How can an antibody fit a surface where greasy side chains, charges of both signs and exposed loop backbone lie close together? Covering the nonpolar parts also takes water away from their polar neighbours, which then need new partners. That is the problem posed by this site on a DUF982 domain-containing protein from Ensifer.

Target sequence: MIYTELIWSTPLHINLPNGKEHTVSSVNEAFALVQDGWPRIDGEQYRQCCLTCRAALNGRAPAAVAREHFIAACLEAGAKLSALSPVPPRVTDGTAFSSQHK

Starting antibody Fv: VH: EVQLVESGAEVKKPGSSVKVSCKASGGTLDEVTISWVRQAPGQGLEWMGRIVPDVNYIRYAQKFQGRVTITADESTSTAYMELSSLRSEDTAVYYCARSEIDTYPHAMDYWGQGTTVTVSS VL: QSALTQPASVSGSLGQSVTISCTGTSSDVGNINGVSWYQQHPGKAPNLMIYDTNRASGVSNRFSGSKSGNTASLTISGLQAEDEADYYCSSRLYNGEVVFGGGTKLTVL

Computed backbone of the complex, before any changes:
């Protein structure tokens, strides 16, 4: 499968409780964050975010729905959000996603 | 119920590579995480990395970064782990293990039988 | 050193209870509340017993998990001979890696 990134038209800026700041522009980036380094993994919104981001990456849910679940997971984890800020330079976090021919 | 069946034992020389397979029978690799965990003789468990096969998301343990490659083939419901530049301390039993994608990647509820890899001159 | 610390060994008599601890030892340990516990008999693959504070399917109610602060605990009540095994805790680091504790050998006296 040729992997296509599911980009949101309006990125999210988040500050995690550990002080780490992220600019999240896609379902792919959101999924990587919840799979890697998420501060609260025992919450219902975390669980729904994992499921919905995966569903969106498989073409089974809209990217906008995944965005809403990611926002809910952020709030559950105590992150601070800034959805309408000008986008700062992107910090690439070394995502593990790979492209495959299909 | 899903079972994980690993490939057979391997004897390897130092400097070579080994590729261990892990086939899910009675199910698919959808909605799961597959981890690779090894155990040297008389030692504890050591996590090597994981893959979420249906979205091809991969995370390696820092210790193995650069030597380990984890892949999956959804058409055959098989995950693979390849370890390169083998050394005698890589002699271990290599397990594949499954967890649910959505909550606990460290809650591995099904394990393969283990593949013994022996590295000797 | 592992980010999770377990005692090397514990022992208890038949019918008694034992508790095995698992303590996060660095700021890299994620939510200790997500600790899993595995039982491993010699020559066998590990078997999931507890995830967070929940028993895995088919696991006897003699096994229970608890947590307090940065320490998770596995308690085994009514010790039986077959409980003699190695026990491992596991958790997730903030960088997404999964780690295991060093293991605890349980001896049933």
């Amino acid at each position: 499968m040729i992997y296509t990134e599911l980009i949101w038209s309006t990125p999210l800026h988040i500050n995690l409780p550990n002080g780490k700041e992220h600019t999240v522009s896609s379902v792919n980036e959101a999924f990587a964050l919840v799979q890697d380094g998420w501060p609260r993994i025992d919450g219902e919104q975390y669980r729904q975010c994992c499921l919905t981001c995966r569903a969106a990456l498989n073409g089974r849910a809209p990217a906008a729905v995944a965005r809403e679940h990611f926002i809910a997971a952020c709030l559950e984890a105590g992150a601070k959000l800034s959805a309408l800020s000008p986008v700062p330079p992107r910090v690439t976090d070394g995502t593990a996603f790979s492209s495959q021919h299909k | 119920e899903v079972q994980l069946v690993e490939s057979g034992a391997e004897v390897k020389k130092p400097g070579s590579s080994v590729k261990v397979s892990c086939k899910a029978s009675g199910g698919t690799l959808d909605e799961v995480t597959i981890s690779w965990v090894r155990q040297a003789p008389g030692q504890g468990l050591e996590w090597m990395g994981r893959i979420v096969p249906d979205v091809n998301y991969i995370r390696y343990a820092q210790k193995f970064q650069g030597r380990v490659t984890i892949t999956a083939d959804e058409s055959t419901s098989t995950a693979y782990m390849e370890l390169s530049s083998l050394r005698s301390e890589d002699t271990a039993v290599y397990y594949c293990a499954r967890s649910e994608i959505d909550t606990y990647p460290h809650a591995m509820d099904y394990w393969g039988q283990g593949t013994t890899v022996t590295v000797s001159s | 050193q592992s980010a999770l610390t377990q005692p090397a060994s514990v022992s208890g008599s038949l019918g008694q209870s034992v508790t095995i601890s698992c303590t996060g030892t660095s700021s890299d340990v994620g939510n200790i509340n997500g600790v899993s516990w595995y039982q491993q008999h010699p020559g066998k693959a590990p078997n999931l017993m507890i995830y967070d504070t929940n028993r895995a399917s088919g696991v006897s109610n003699r096994f229970s998990g608890s947590k307090s602060g940065n320490t998770a605990s596995l308690t085994i009540s009514g010790l039986q001979a077959e409980d003699e095994a190695d026990y491992y805790c596991s958790s997730r680091l903030y960088n997404g890696e999964v780690v295991f504790g060093g293991g605890t050998k349980l001896t049933v006296l």

All structures and binding outcomes here are computational predictions, not measurements. Binder residues carry H: or L: for the heavy or light chain, target residues have no prefix, and numbering is sequential along each chain. Each trial mutates the best design so far and is compared with it.

Q: What does the charge reversal L:R92E do in CDR-L3?

A: It gives a better predicted binder and is carried forward. The arginine only grazes Q35 through W38 and I41, whereas the glutamate lies against G37 and hydrogen bonds to its backbone. Elsewhere, H:V52 meets F31, H:Y104 meets I41 and H:D102 forms a salt bridge with R47, while L:Y94 leaves P39. Together these changes seem to outweigh the cost of placing an acid near D36.

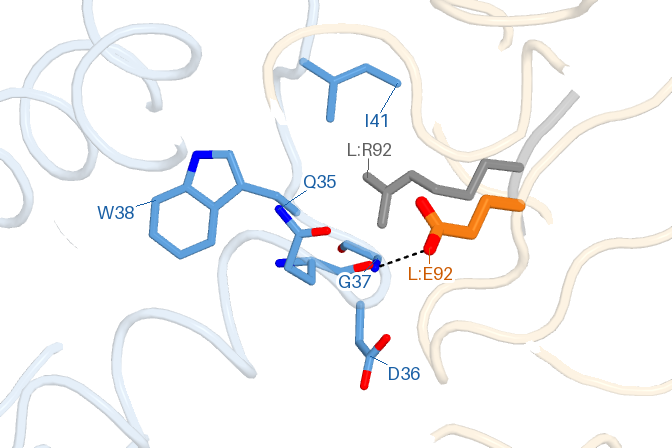
L:R92E, with the old side chain gray, the new one orange, and target residues Q35, D36, G37, W38 and I41 blue. The close-ups each come from a single predicted structure, whose polar contacts are dashed; the text counts only contacts that most of the models share.

Q: What comes of pairing H:E31G in CDR-H1 with H:V52I in CDR-H2?

A: The pair ranks about the same and is not kept. Glycine gives up the glutamate's packing and salt bridge with R54, while the larger isoleucine retains F31 and also reaches Q35. A loss and a gain may cancel, or neither may matter much.

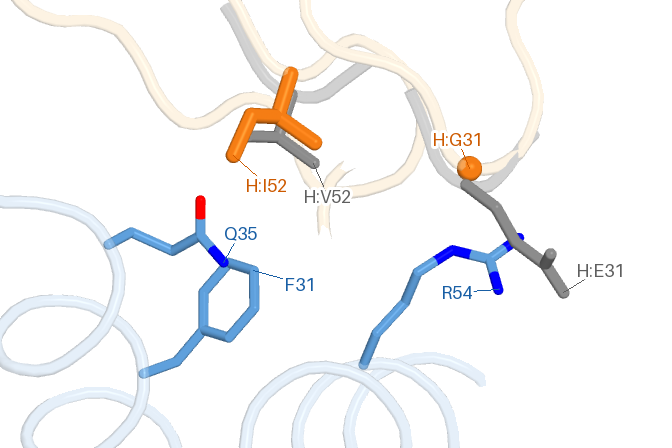
H:E31G and H:V52I with target residues F31, Q35 and R54.

Q: How does H:R50Y fare in CDR-H2?

A: It ranks far worse, so the arginine stays. H:R50 hydrogen bonds to the Q35 backbone and forms a salt bridge with D36. Tyrosine lacks the positive charge for that pairing, which is a plausible cause, but the variant cannot be placed reliably on the target and its contacts are unknown.

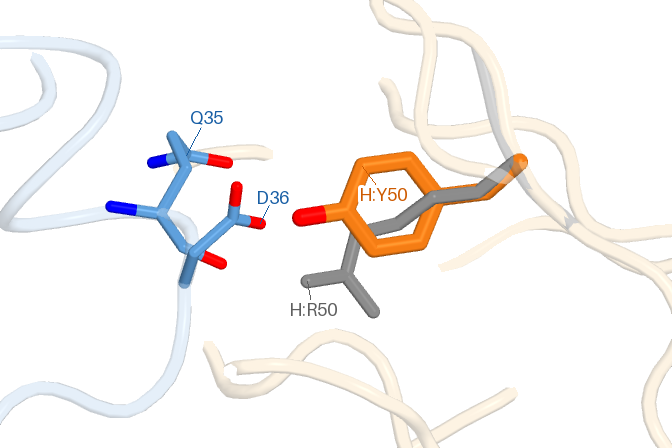
H:R50Y laid onto the earlier design's pose, beside Q35 and D36.

Q: What happens when H:I101L shifts a side-chain branch in CDR-H3?

A: Predicted binding is essentially unchanged, and isoleucine is retained. It rests against R54 and uses its backbone to hydrogen bond to Q35. Leucine keeps the R54 contact, although that hydrogen bond and the contact between H:V52 and F31 drop out. Either aliphatic shape appears acceptable here.

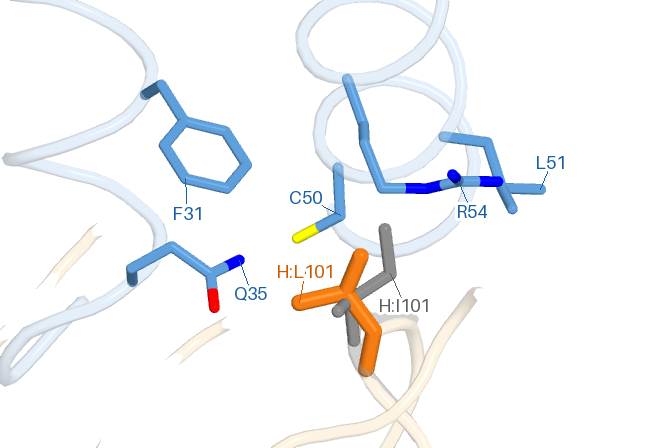
H:I101L among target residues F31, Q35, C50, L51 and R54.

Q: What is the effect of adding an aromatic ring to CDR-L1 with L:G34Y?

A: The mutation is expected to enhance affinity greatly, and it joins the best design so far. Glycine has no lasting contact with the target. Tyrosine lies against I41 and D42 and hydrogen bonds to D42, while H:I101 gains contact with L51. A ring tipped with a hydroxyl probably suits this loop because it can serve both a hydrophobic residue and the acid beside it.

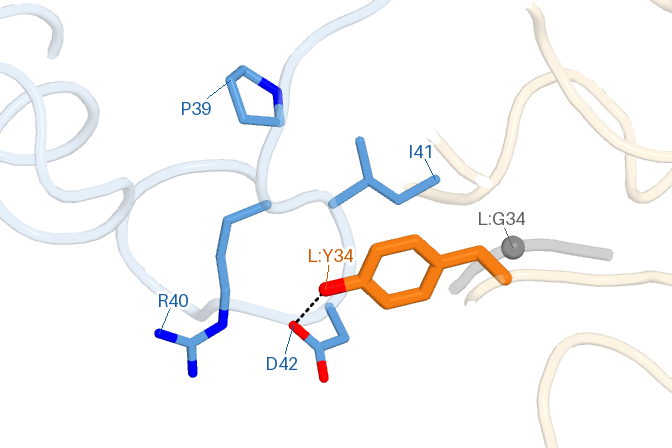
L:G34Y beside target residues P39, R40, I41 and D42.

Q: How does the design respond to an acid in CDR-H3, H:I101D?

A: It is a far poorer predicted binder, and the mutation is dropped. Isoleucine sits against L51 and R54, with its backbone bonded to Q35, but no dependable pose emerges for aspartate. Since leucine is tolerated, the position probably needs nonpolar bulk, despite the nearby positive charge of R54.

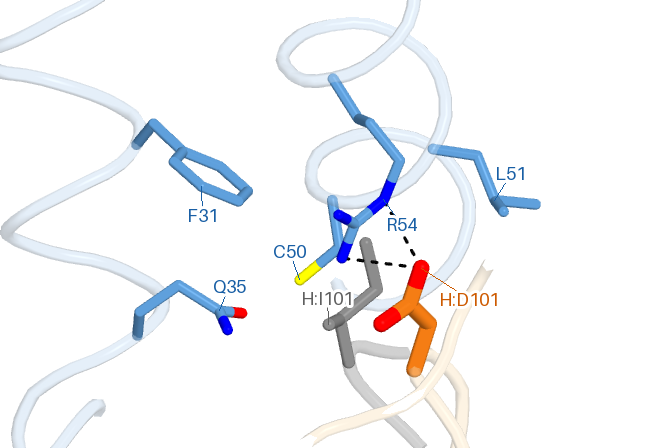
H:I101D with target residues F31, Q35, C50, L51 and R54.

Q: What about L:Y34A in CDR-L1 together with L:G96V in CDR-L3?

A: This variant underperforms badly in silico and is set aside. Alanine still touches I41 but loses D42, and valine makes no stable contact where glycine skims D36 and G37. H:R50 and H:Y57 also lose their hold on D36. New interactions, including a salt bridge from L:K67 to D42, evidently do not compensate. The trial cannot divide the blame between the mutations.

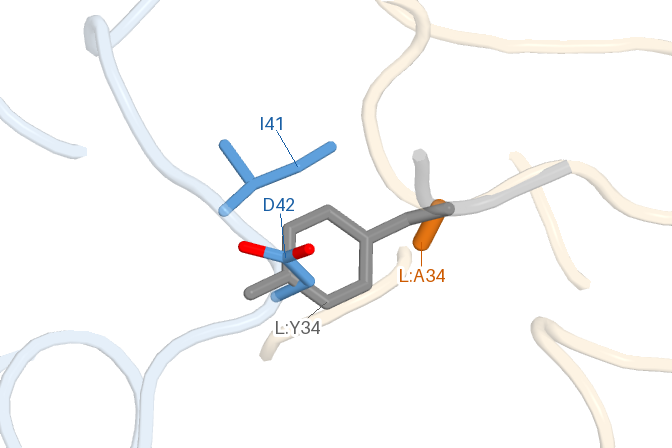
L:Y34A near I41 and D42, with the old binder laid onto the new pose.

Q: Where does H:H106L, in CDR-H3, rank?

A: It ranks worse, so histidine remains. The histidine lightly touches I41, while leucine finds no regular partner on the target. L:Y34 picks up R40, and H:I101 loses L51. Histidine's flat, polar ring may help shape the binder's loop, but so faint a contact does not clearly explain the result.

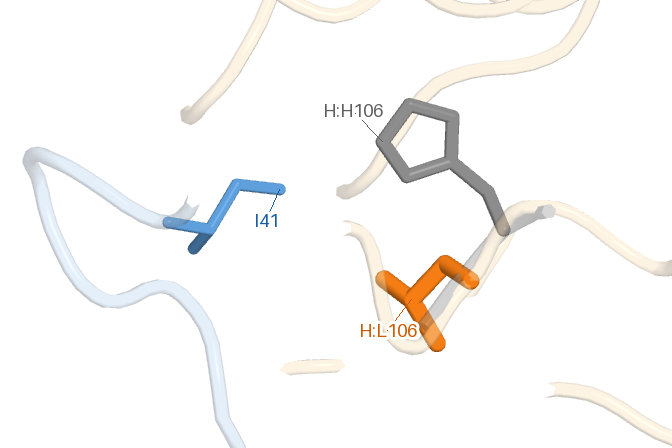
H:H106L beside target residue I41.

Q: What follows from combining H:D30S in CDR-H1 with L:Y34G in CDR-L1?

A: The result is expected to be a much weaker binder, and neither mutation is kept. Aspartate and serine alike only brush R54. Glycine, however, loses the tyrosine's interactions with D42 and scarcely reaches I41. The H:I101 bond to Q35 and the H:D102 contact with L51 also disappear. Removing the ring is the likelier cause, given the earlier trial of L:G34Y alone.

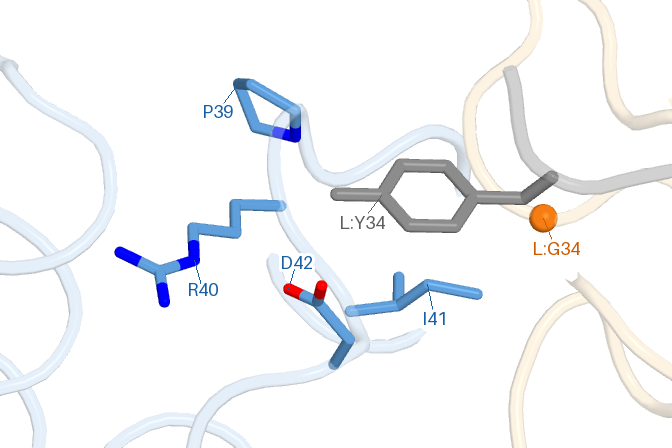
L:Y34G with target residues P39, R40, I41 and D42.

Q: What does L:G96H do in CDR-L3?

A: It is expected to reduce affinity sharply, and glycine stays. Histidine turns a glancing approach to D36 and G37 into packing against D36 and a hydrogen bond to its backbone. Yet H:I101 loses L51, and L:Y94 loses N18. A side chain here may disturb a loop shape that glycine allows, which would also fit the variant containing valine.

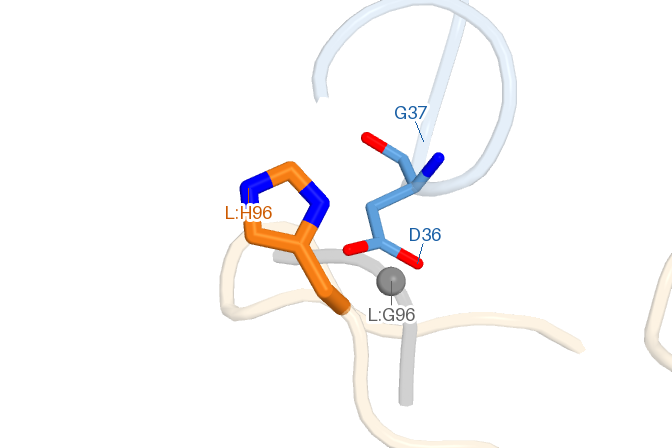
L:G96H beside target residues D36 and G37.

Q: How do H:R59N in CDR-H2 and L:N31T in CDR-L1 perform together?

A: They leave the ranking about level and are not adopted. H:R59 has only slight contact with D36 in this design, whereas asparagine rests against it and hydrogen bonds to D36 and S99. Neighbouring CDR-H2 residues gain contacts with N58, A96 and S98. Threonine, meanwhile, loses the L:N31 hydrogen bond to the W38 backbone. A wider spread of contacts need not mean stronger predicted binding.

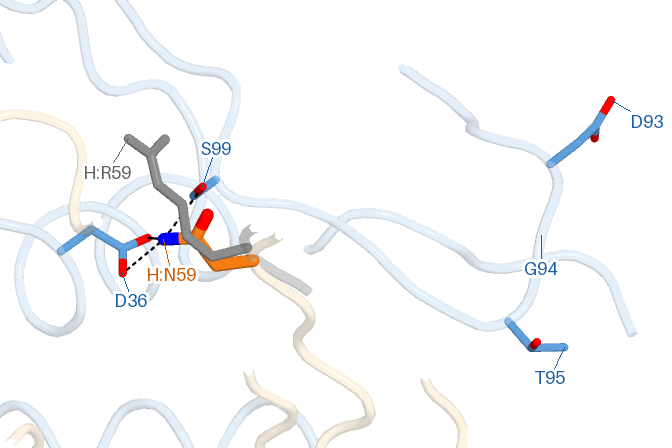
H:R59N with target residues D36, D93, G94, T95 and S99.

Q: What if H:Y57I exchanges a CDR-H2 ring for a branched side chain?

A: The variant ranks far worse and is discarded. Tyrosine spreads across F31, A32, Q35, D36, A96 and F97 and hydrogen bonds to D36. Isoleucine holds only F31, and H:I101 loses L51. Hydrophobicity alone seems insufficient where a broad ring and a hydroxyl can both be used.

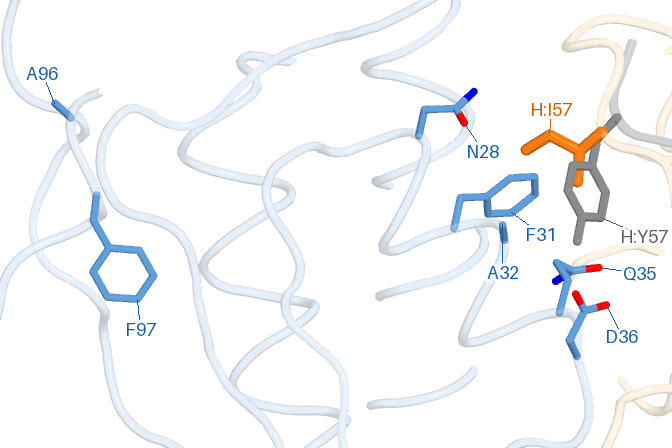
H:Y57I among target residues including F31, A32, Q35, D36 and F97.

Q: How does L:N31Y fare in CDR-L1?

A: It performs about equally in silico, so asparagine is retained. The hydrogen bond to the W38 backbone goes, tyrosine finds no consistent contact, and L:E92 no longer rests against G37. Together with the threonine variant, this suggests that the bond to W38 is dispensable.

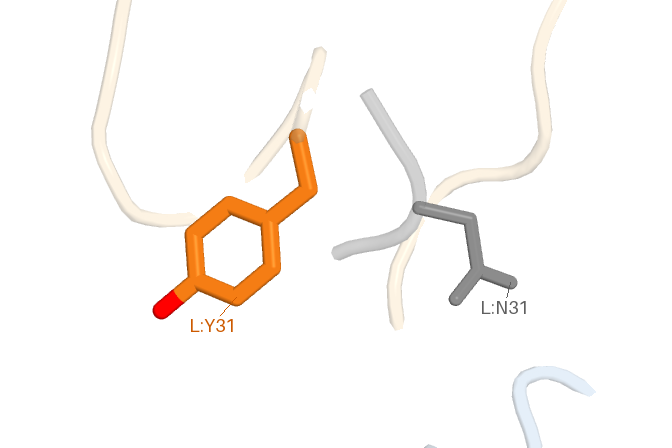
L:N31Y with the old binder laid onto the new pose and no target residue near enough to draw.

Q: What happens with methionine in CDR-L1, L:Y34M?

A: It makes a far poorer predicted binder, and tyrosine stays. Methionine preserves contact with I41 but neither touches D42 nor hydrogen bonds to it, and H:I101 loses L51. Glycine, alanine and methionine all miss D42, suggesting that covering I41 is not enough. The contributions of ring and hydroxyl remain unseparated.

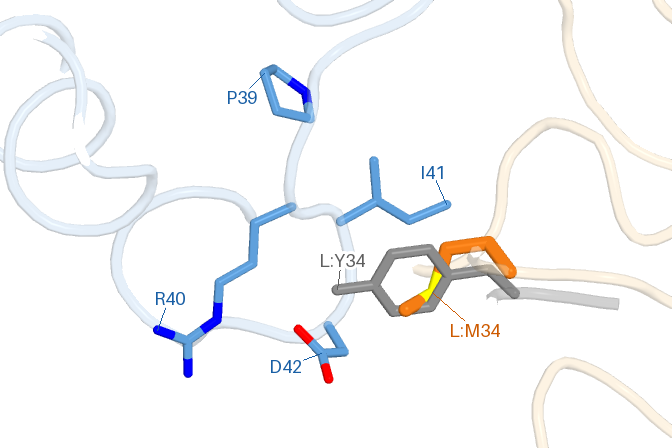
L:Y34M beside target residues P39, R40, I41 and D42.

Q: What do the adjacent CDR-H1 mutations H:E31G and H:V32Y do?

A: Together they outperform the best design so far in silico, and both are kept. Glycine gives up the salt bridge to R54, and neither valine nor tyrosine at H:32 contacts the target steadily. The gains lie elsewhere: H:V55 meets R54, H:P105 meets I41, and H:Y104 forms a backbone-to-backbone hydrogen bond with I41, although H:I101 loses L51. The effect may be an indirect settling of the loops. H:E31G brings no gain alongside H:V52I, but H:V32Y is never tested alone, so the credit belongs to the pair.

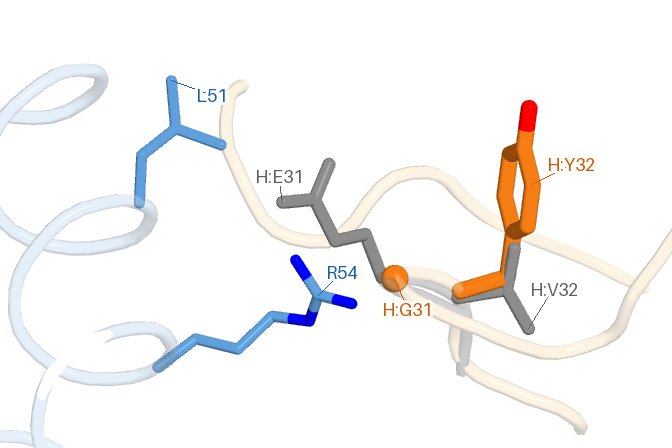
H:E31G and H:V32Y with target residues L51 and R54.

The best design overall carries L:R92E, L:G34Y, H:E31G and H:V32Y. It ranks far better than the start, and its interface is predicted with confidence.

Final sequence: VH: EVQLVESGAEVKKPGSSVKVSCKASGGTLDGYTISWVRQAPGQGLEWMGRIVPDVNYIRYAQKFQGRVTITADESTSTAYMELSSLRSEDTAVYYCARSEIDTYPHAMDYWGQGTTVTVSS VL: QSALTQPASVSGSLGQSVTISCTGTSSDVGNINYVSWYQQHPGKAPNLMIYDTNRASGVSNRFSGSKSGNTASLTISGLQAEDEADYYCSSELYNGEVVFGGGTKLTVL

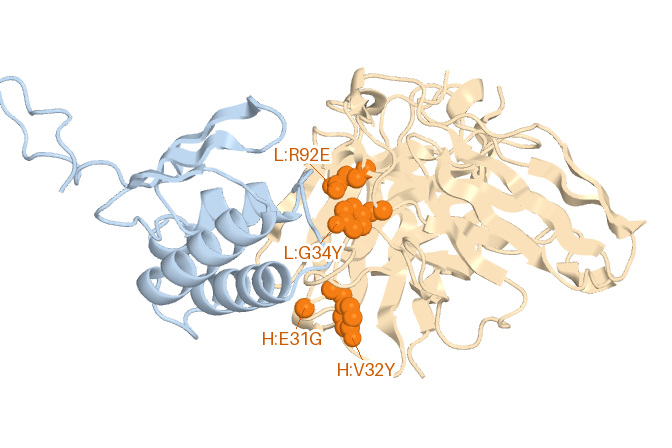
The whole final complex, with the target pale blue, the binder pale orange and side chains that differ from the start as orange spheres.

Q: What does this target want from a binder?

A: The predictions favor tyrosines where hydrophobic and acidic target residues adjoin: H:Y57 over F31, A32 and D36, and L:Y34 over I41 and D42. They favor arginine at H:50, facing D36 and the Q35 backbone, and isoleucine or leucine at H:101 against R54. At L:92, glutamate bonded to the G37 backbone ranks above arginine, even with D36 close by.

Around these positions, the modelled interface has H:V52 and H:V55 covering F31, H:D54 pairing with R54, and H:Y104, H:P105 and H:H106 gathered on I41. The predictions also prefer glycine at L:96 and the combination of H:G31 with H:Y32, although these have little direct contact with the target. L:31 appears tolerant of change.

For predicted affinity, the changes to avoid are aliphatic or tiny replacements for H:Y57 and L:Y34, tyrosine at H:50, aspartate at H:101, leucine at H:106 and added bulk at L:96.